# Fitting an antibody to an acidic surface of a DUF1902 protein

A surface rich in carboxylates poses a chemical problem. Those groups are comfortable in water, and a binder that covers them must replace the hydrogen bonds they lose while also fitting the hydrophobic side chains between them. The site considered here, on a DUF1902 domain-containing protein from Bosea sp., combined such an acidic helical face with a strand edge and neighbouring loops.

Target sequence: MDSKLALRVFVSHDAANSVWFVVESDIPGLNVEAPSLDALVEAVTDLAPDLIGDNMRDRDRASSEIAISIRHQLTVKPLQAA

Starting antibody Fv: VH: QVQLVQSGAEVKKPGSSVKVSCKASGGTGRRQFISWVRQAPGQGLEWMGWILIRYGVFNYAQKFQGRVIITADESSNTAYMELNSLKSEDTAVYYCAKMNYGSSYDDDDGNGGALGIWGQGTMVTVSS VL: DIVLTQTPLSLPVSLGDQASISCRSSQSILFYNGIDRFHWYLQKPGQSPKLLIYKASNRASGVPDRFSGSGSGTDFTLKISRVEAEDLGVYFCSQEDVNMRWTFGAGTKLELK

In silico complex, binder last:
């Protein structure tokens, strides 16, 4: 796997509306929303080969395999010490 | 051949909601995108959003954000469009239409995102 | 936001005339594969819209060869070499942007003089 061709897809959760969505993506055309993270990941995996081929330059497709990193940052509050 | 069959006409009061169904029969492949497009009497076509039935992923037109909910039931191969807080200007025929996305694979119709198959339309009348 | 401007909005014809309908996009959307995702539809009276031309110039299945599409970038044209009665109705152009969102033109009504 060519590490220079790792493409990033940033996702977030809208808890009020119970949807997951793409915030930002190195792959143009992935402005989608989903009812679950699993559905979003499956759709990204299914669509990415075509979107890369359609929307990105040949040099970005030179590798036989392209890694996709799906990222979501969580913020948590540690338990309080008694 | 894919056929899209929509639910029947509805008469609604302002402030209520409507939910229109679109059953895709004869569909193949995992990339059945269903778009919703409406047409007010004597007016043009207005895209509302799409859903990919297999995964339930969707995209809404900005005009309808906050009022439209598009869902799918993969087991029945049916898409749904719900429009909330209806006003008289929402009186329209609501169409579903299918596309297959993908240029790197030989998809069913090869239309490159074009809306190749349309349902018969569902008239929604909003009146007091 | 893409805006599609169709001209004319009404096109009176006699049967057998040539007809030409223009659609101008406010933005050029060119995918790296060189394809314009620009399409034409016909809506006959009392019917659902029907795809005529996809990707600017390709006729959909069953569309007669008197229909032709041309153009690229921002300027697109639909031509009918000899108008027949079955061609009457409203013609819509459409374009898909890179985020898979759709815009339609306002329509051109092809009607008898």
């Amino acid at each position: 796997m060519d590490s220079k061709l790792a493409l990033r897809v940033f996702v977030s959760h809208d808890a009020a509306n119970s949807v997951w969505f793409v915030v930002e993506s190195d792959i143009p055309g992935l402005n989608v929303e989903a009812p679950s993270l699993d559905a979003l990941v499956e759709a990204v995996t299914d669509l990415a080969p075509d979107l890369i081929g359609d929307n990105m330059r040949d040099r970005d497709r030179a590798s036989s395999e392209i890694a996709i990193s799906i990222r979501h940052q969580l913020t948590v509050k540690p338990l309080q010490a008694a | 051949q894919v056929q899209l069959v929509q639910s029947g006409a509805e008469v609604k009061k302002p402030g209520s909601s409507v939910k229109v169904s679109c059953k895709a029969s004869g569909g193949t492949g995992r990339r059945q995108f269903i778009s919703w497009v409406r047409q007010a009497p004597g007016q043009g076509l207005e895209w509302m959003g799409w859903i990919l039935i297999r995964y339930g992923v969707f995209n809404y037109a900005q005009k309808f954000q906050g009022r439209v909910i598009i869902t799918a039931d993969e087991s029945s191969n049916t898409a749904y469009m719900e429009l909330n807080s209806l006003k008289s200007e929402d009186t329209a025929v609501y169409y579903c239409a299918k596309m297959n996305y993908g240029s790197s694979y030989d998809d069913d119709d090869g239309n490159g995102g074009a809306l190749g198959i349309w349902g018969q339309g569902t008239m929604v009348t909003v009146s007091s | 936001d893409i805006v599609l401007t169709q001209t004319p909005l009404s096109l009176p014809v006699s049967l057998g005339d040539q007809a030409s309908i223009s659609c101008r996009s406010s933005q050029s959307i060119l995918f790296y594969n060189g394809i314009d995702r620009f399409h034409w539809y016909l809506q006959k009276p009392g019917q659902s819209p029907k795809l005529l031309i996809y990707k600017a110039s390709n006729r959909a299945s069953g569309v007669p060869d008197r229909f032709s599409g041309s153009g690229s970038g921002t300027d697109f044209t639909l031509k009918i070499s000899r108008v027949e009665a079955e061609d009457l109705g409203v013609y819509f152009c459409s374009q898909e942007d890179v985020n898979m969102r759709w815009t339609f033109g306002a329509g051109t009504k092809l009607e008898l003089k």

Binder residues carry HC for the heavy chain or LC for the light chain, numbered sequentially along each, and residues without a prefix belong to the target. All structures and binding outcomes here came from computation, and none was measured. Each variant was compared with the reference, the best design up to that point.

## The acidic helix and the strand beside it

The first variant was HC R31E + HC Y55G + LC V98L. HC R31 had formed salt bridges with target D46 and D50, HC Y55 had rested against E42, A43 and D46, and LC V98 had grazed P28, G29 and N55. Predicted binding went down sharply, and the antibody could not be placed reliably. Charge repulsion and the missing aromatic ring were plausible causes, though the swaps' effects could not be separated.

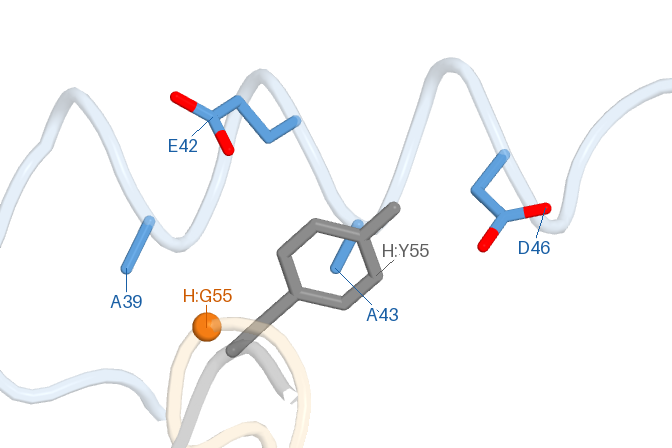
HC Y55G, overlaid on the earlier pose near target E42, A43 and D46, with the old side chain gray, the new residue orange and the target blue. These views use one predicted model apiece and draw its polar contacts as dashes; the text follows the consensus of the predictions, so the two can differ.

HC Y105D replaced a CDR-H3 ring that lay against target D50. Predicted affinity after this swap was essentially unchanged, and the reference stood. The aspartate found no lasting partner, suggesting that the ring's contact had been dispensable.

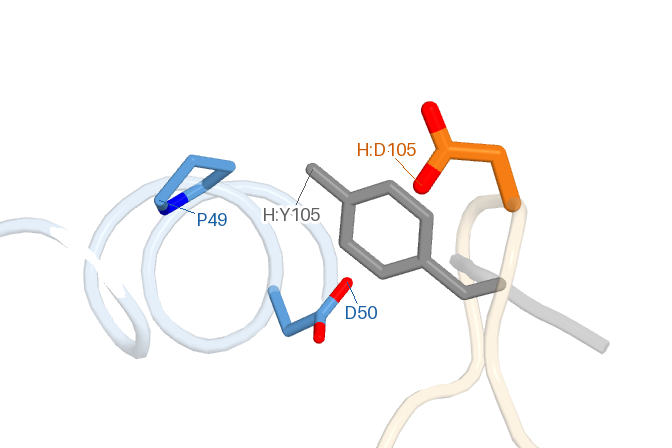
HC Y105D beside target P49 and D50.

HC V57A shortened a CDR-H2 side chain that sat against target A34 and A43. With alanine in place, the target was predicted to be engaged better, and this became the reference. The alanine only brushed those residues, while HC Y101 gained packing against D50 and HC R30 lost it against D46. The smaller side chain may have eased crowding between strand and helix.

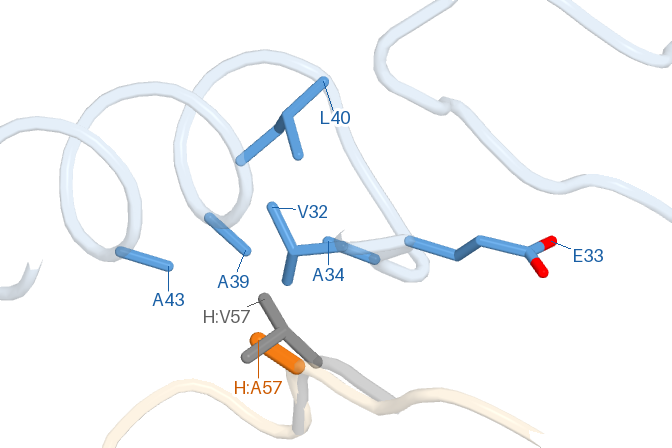
HC V57A among target V32, E33, A34 and A43.

Next came HC F33W + HC F58A + LC Y32R. HC F33 had touched target L47, HC F58 had covered V19, E33 and A34, and LC Y32 had lain along N55, M56 and R57. Swapping in all three left a far weaker predicted binder. The tryptophan still reached L47, but the alanine kept only a backbone hydrogen bond to E33. The arginine retained R57 and paired with D58, giving up the tyrosine's other contacts. Lost aromatic packing probably outweighed the new salt bridge.

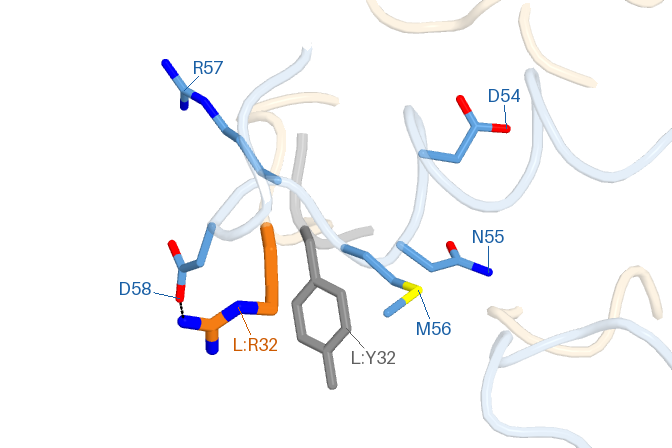
LC Y32R along the target stretch from D54 to D58.

## CDR-L3 and the target loop

LC N99S shortened a side chain that touched and hydrogen-bonded to target N31. On evaluation, this variant was predicted to bind more strongly than the reference, and the swap was carried forward. Serine preserved the N31 contacts and added packing and a hydrogen bond at the G29 backbone, while LC V98 settled against G29 and N55. A compact polar group apparently let the loops approach more closely.

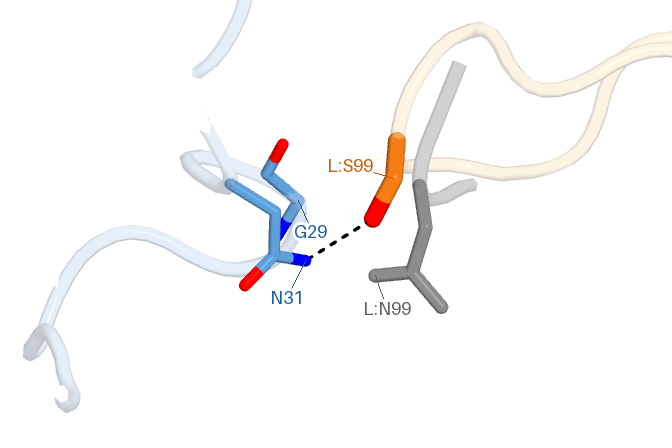
LC N99S with target G29 and N31.

LC V98S changed that neighbouring valine, now resting on target G29 and N55. The swap weakened predicted binding. The backbone hydrogen bond to N55 survived, but the packing disappeared, as did the bond from LC S99 to G29. New contacts elsewhere did not compensate, suggesting that valine helped seat this loop.

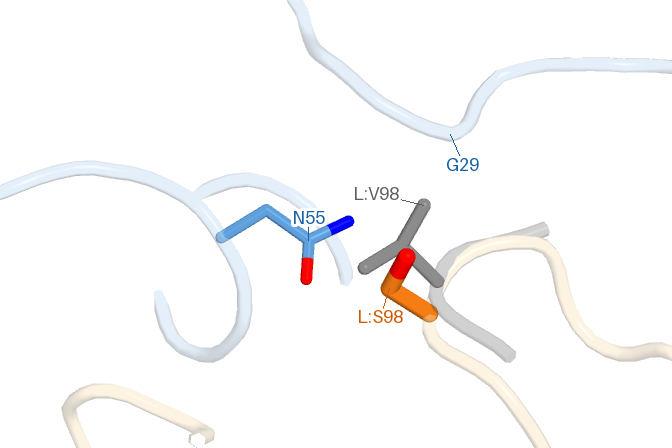
LC V98S with target G29 and N55.

## CDR-H3 at the edge of the helix

HC S103K put a positive charge where serine had only skimmed target D50. Predicted binding stayed about level, so the swap was set aside. The lysine hydrogen-bonded to D50 through its own backbone, without a salt bridge, and HC Y101 gained contacts with D50, L51 and D54. Those additions did not explain the flat result.

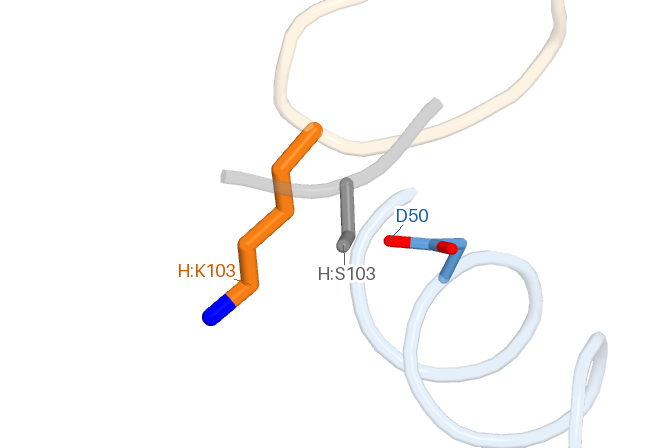
HC S103K near target D50.

HC S104D put a negative charge next door, where serine had no persistent contact in the reference. Computed affinity was about the same afterwards, and serine stayed. The aspartate also remained unengaged, which probably explained why an acid was tolerated here.

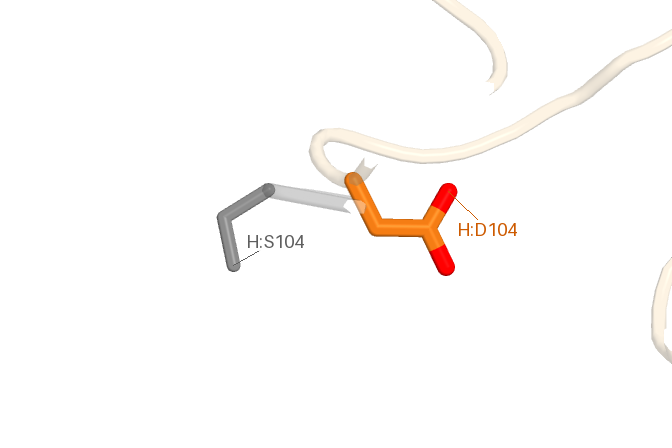
HC S104D, with no target residue close enough to be drawn.

## CDR-H1 and CDR-H2 across strand and helix

HC N59R replaced an asparagine that hydrogen-bonded to the backbone of target N31. With arginine in place, modelled engagement was worse than in the reference. Arginine kept that bond and added packing on N31, but LC V98 and LC S99 lost their hold on G29. The long, charged side chain may have disturbed the adjacent light-chain loop.

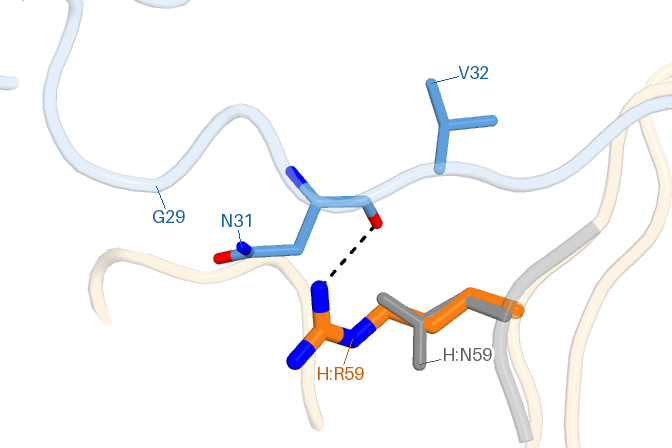
HC N59R near target G29, N31 and V32.

HC Y55W + HC F58G + LC N33R altered the tyrosine on target E42, A43 and D46, the phenylalanine over V19, E33 and A34, and an asparagine bonded to D54. Swapping these in left a weaker predicted binder. Tryptophan kept most of the helix contacts, and arginine formed a salt bridge with D54. Glycine, however, retained only the backbone bond to E33, and HC W50 lost its packing on V32. Poorer coverage of the strand was a likely contributor.

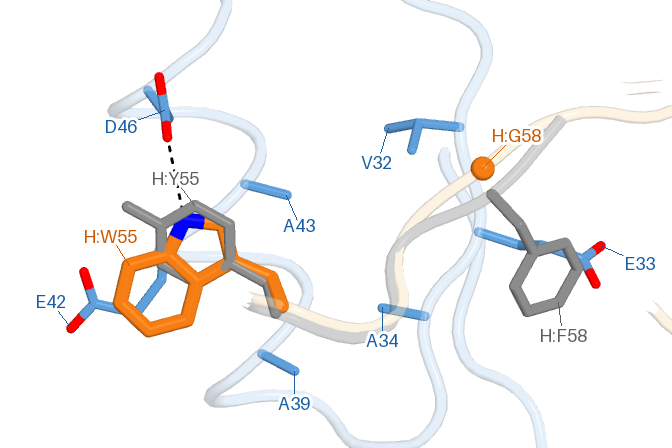
HC Y55W + HC F58G near target V32, E33, A34, E42, A43 and D46.

HC R31Y exchanged the arginine that bridged target D46 and D50 for a neutral ring. This variant was computed to bind far more weakly than the reference, and it yielded no dependable binding geometry. Since nothing else had changed, the result suggested that pairing with those carboxylates anchored the interface.

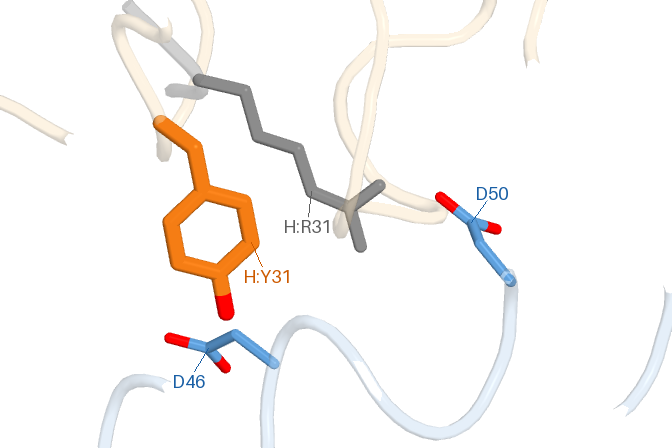
HC R31Y with target D46 and D50.

HC G56P + HC A57G + LC N33H changed two CDR-H2 residues in light contact around target E33 and A34, along with the asparagine bonded to D54. The combination greatly weakened predicted binding and left the antibody's placement uncertain. Proline beside glycine might have reshaped the turn, but there were no reliable contacts to test that idea.

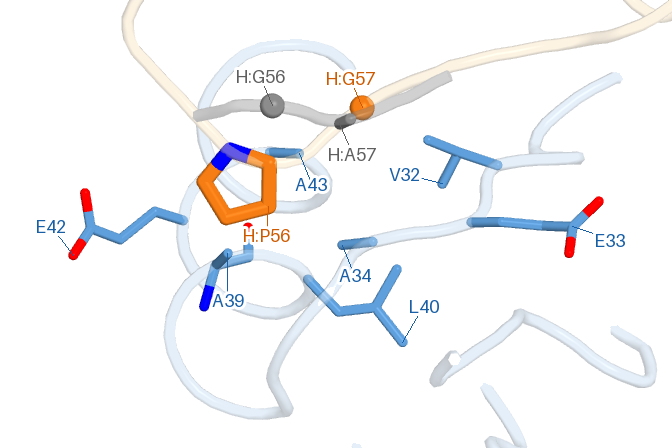
HC G56P + HC A57G, overlaid on the earlier pose near target V32, E33, A34 and A43.

HC N59D turned the amide bonded to the target N31 backbone into a carboxylate. Predicted binding fell steeply, and no convincing complex emerged. Aspartate has nearly the shape of asparagine, so its charge was the likely cause, perhaps through the cost of burial or repulsion from nearby E33.

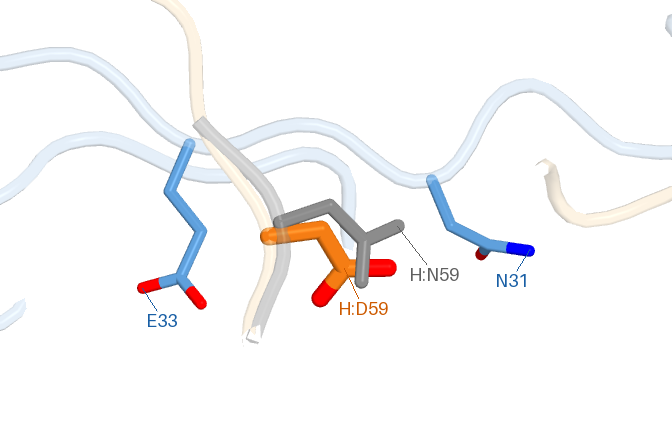
HC N59D, overlaid on the earlier pose near target N31 and E33.

HC N59L gave that same partner of target N31 a hydrocarbon side chain. Predicted affinity was roughly unchanged, and asparagine was retained. Leucine lay against N31 without the hydrogen bond, and HC Y101 gained contact with L51. Taken with arginine and aspartate, this suggested that neutrality and moderate size mattered more here than the bond itself.

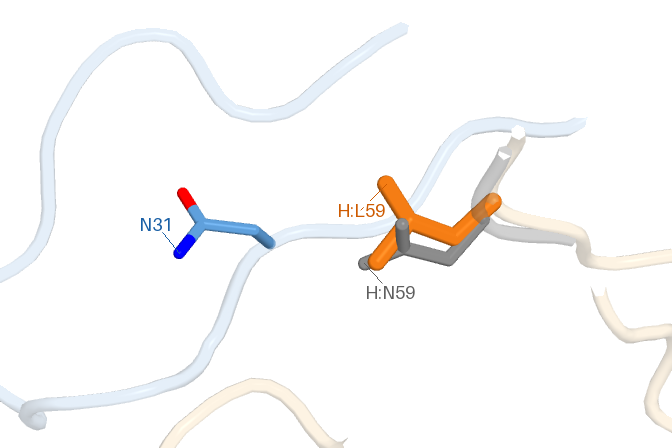
HC N59L beside target N31.

HC L52F + HC F58M + HC N59D replaced a leucine grazing target D46, the ring over V19, E33 and A34, and the asparagine bonded to N31. With these in place, the target was predicted to be engaged far worse. The new phenylalanine reached D46 and L47, but methionine lost V19 and A34, and aspartate scarcely met N31. Given its effect alone, HC N59D could have accounted for the drop.

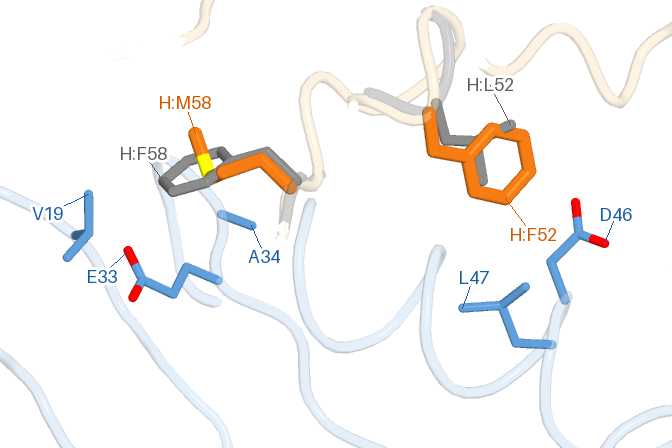
HC L52F + HC F58M with target V19, E33, A34, D46 and L47.

## Both chains along the helical face

HC S103K + LC F31N + LC W102S changed a serine skimming target D50, a CDR-L1 phenylalanine brushing D54 and N55, and a CDR-L3 tryptophan with no stable target contact. Swapping these in gave a stronger predicted binder, which became the reference. LC N31 packed against and hydrogen-bonded to D54, and HC Y101 gained packing on L51 and D54. The lysine hardly reached D50, and LC S102 stayed unengaged. Because HC S103K alone had made little difference, the gain probably involved one or both light-chain swaps, with the polar partner for D54 the most visible candidate.

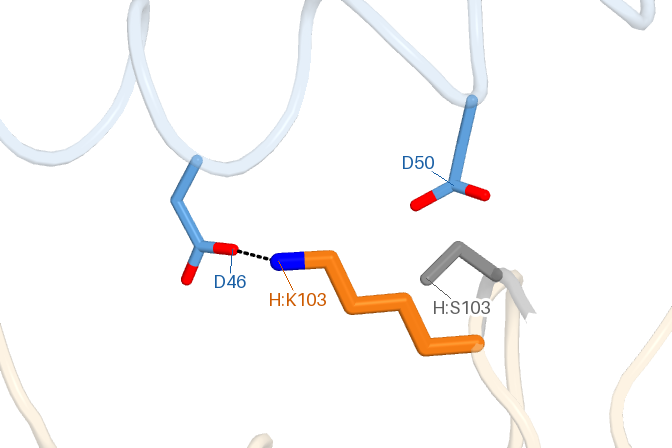
HC S103K near target D46 and D50.

HC L52I moved the branch point of a side chain that now rested on target L47. This variant was predicted to bind about as strongly as the reference and was not adopted. Isoleucine kept the contact, and HC R31 also came against L47. Either aliphatic shape seemed to fit.

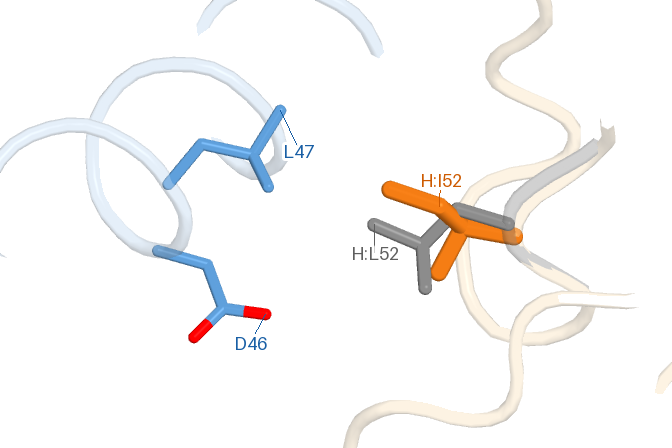
HC L52I beside target D46 and L47.

## The interface as a whole

The best design carried HC V57A + HC S103K + LC F31N + LC N99S + LC W102S. It was predicted to bind far better than the starting antibody, with a confidently modelled interface.

Final sequence: VH: QVQLVQSGAEVKKPGSSVKVSCKASGGTGRRQFISWVRQAPGQGLEWMGWILIRYGAFNYAQKFQGRVIITADESSNTAYMELNSLKSEDTAVYYCAKMNYGKSYDDDDGNGGALGIWGQGTMVTVSS VL: DIVLTQTPLSLPVSLGDQASISCRSSQSILNYNGIDRFHWYLQKPGQSPKLLIYKASNRASGVPDRFSGSGSGTDFTLKISRVEAEDLGVYFCSQEDVSMRSTFGAGTKLELK

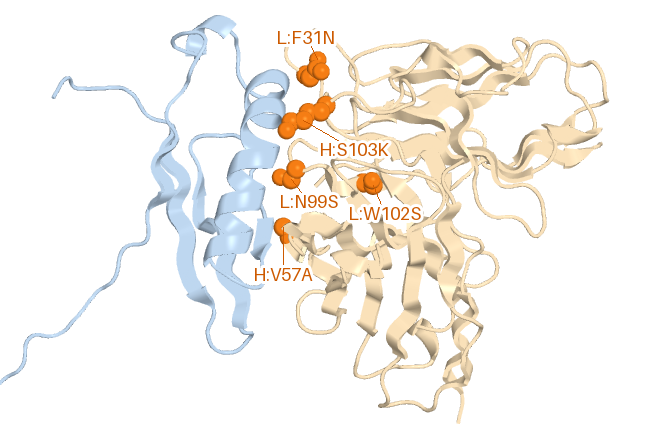
The final complex, with the target pale blue, the binder pale orange and side chains that differ from the start as orange spheres.

Along the helical face, the predictions favored arginine at HC 31 to pair with target D46 and D50. Around it, the best design placed HC F33 and HC L52 on L47, HC Y55 across E42, A43 and D46, and HC Y101 over D50, L51 and D54. Polar LC N31 and LC R37 met D54, while aromatic LC Y32 covered N55 through R57.

At the strand and loop, they favored a small alanine at HC 57, a neutral, medium-sized residue at HC 59, valine at LC 98 and serine at LC 99. Phenylalanine at HC 58 also looked worth keeping, although it was only ever replaced alongside other swaps.

The predictions argued against removing HC R31, charging HC 59 or stripping hydrophobic packing from the strand and loop. Even on this acidic target, added positive charge brought no predicted gain by itself at the positions tried, and its value appeared to depend on meeting a carboxylate directly.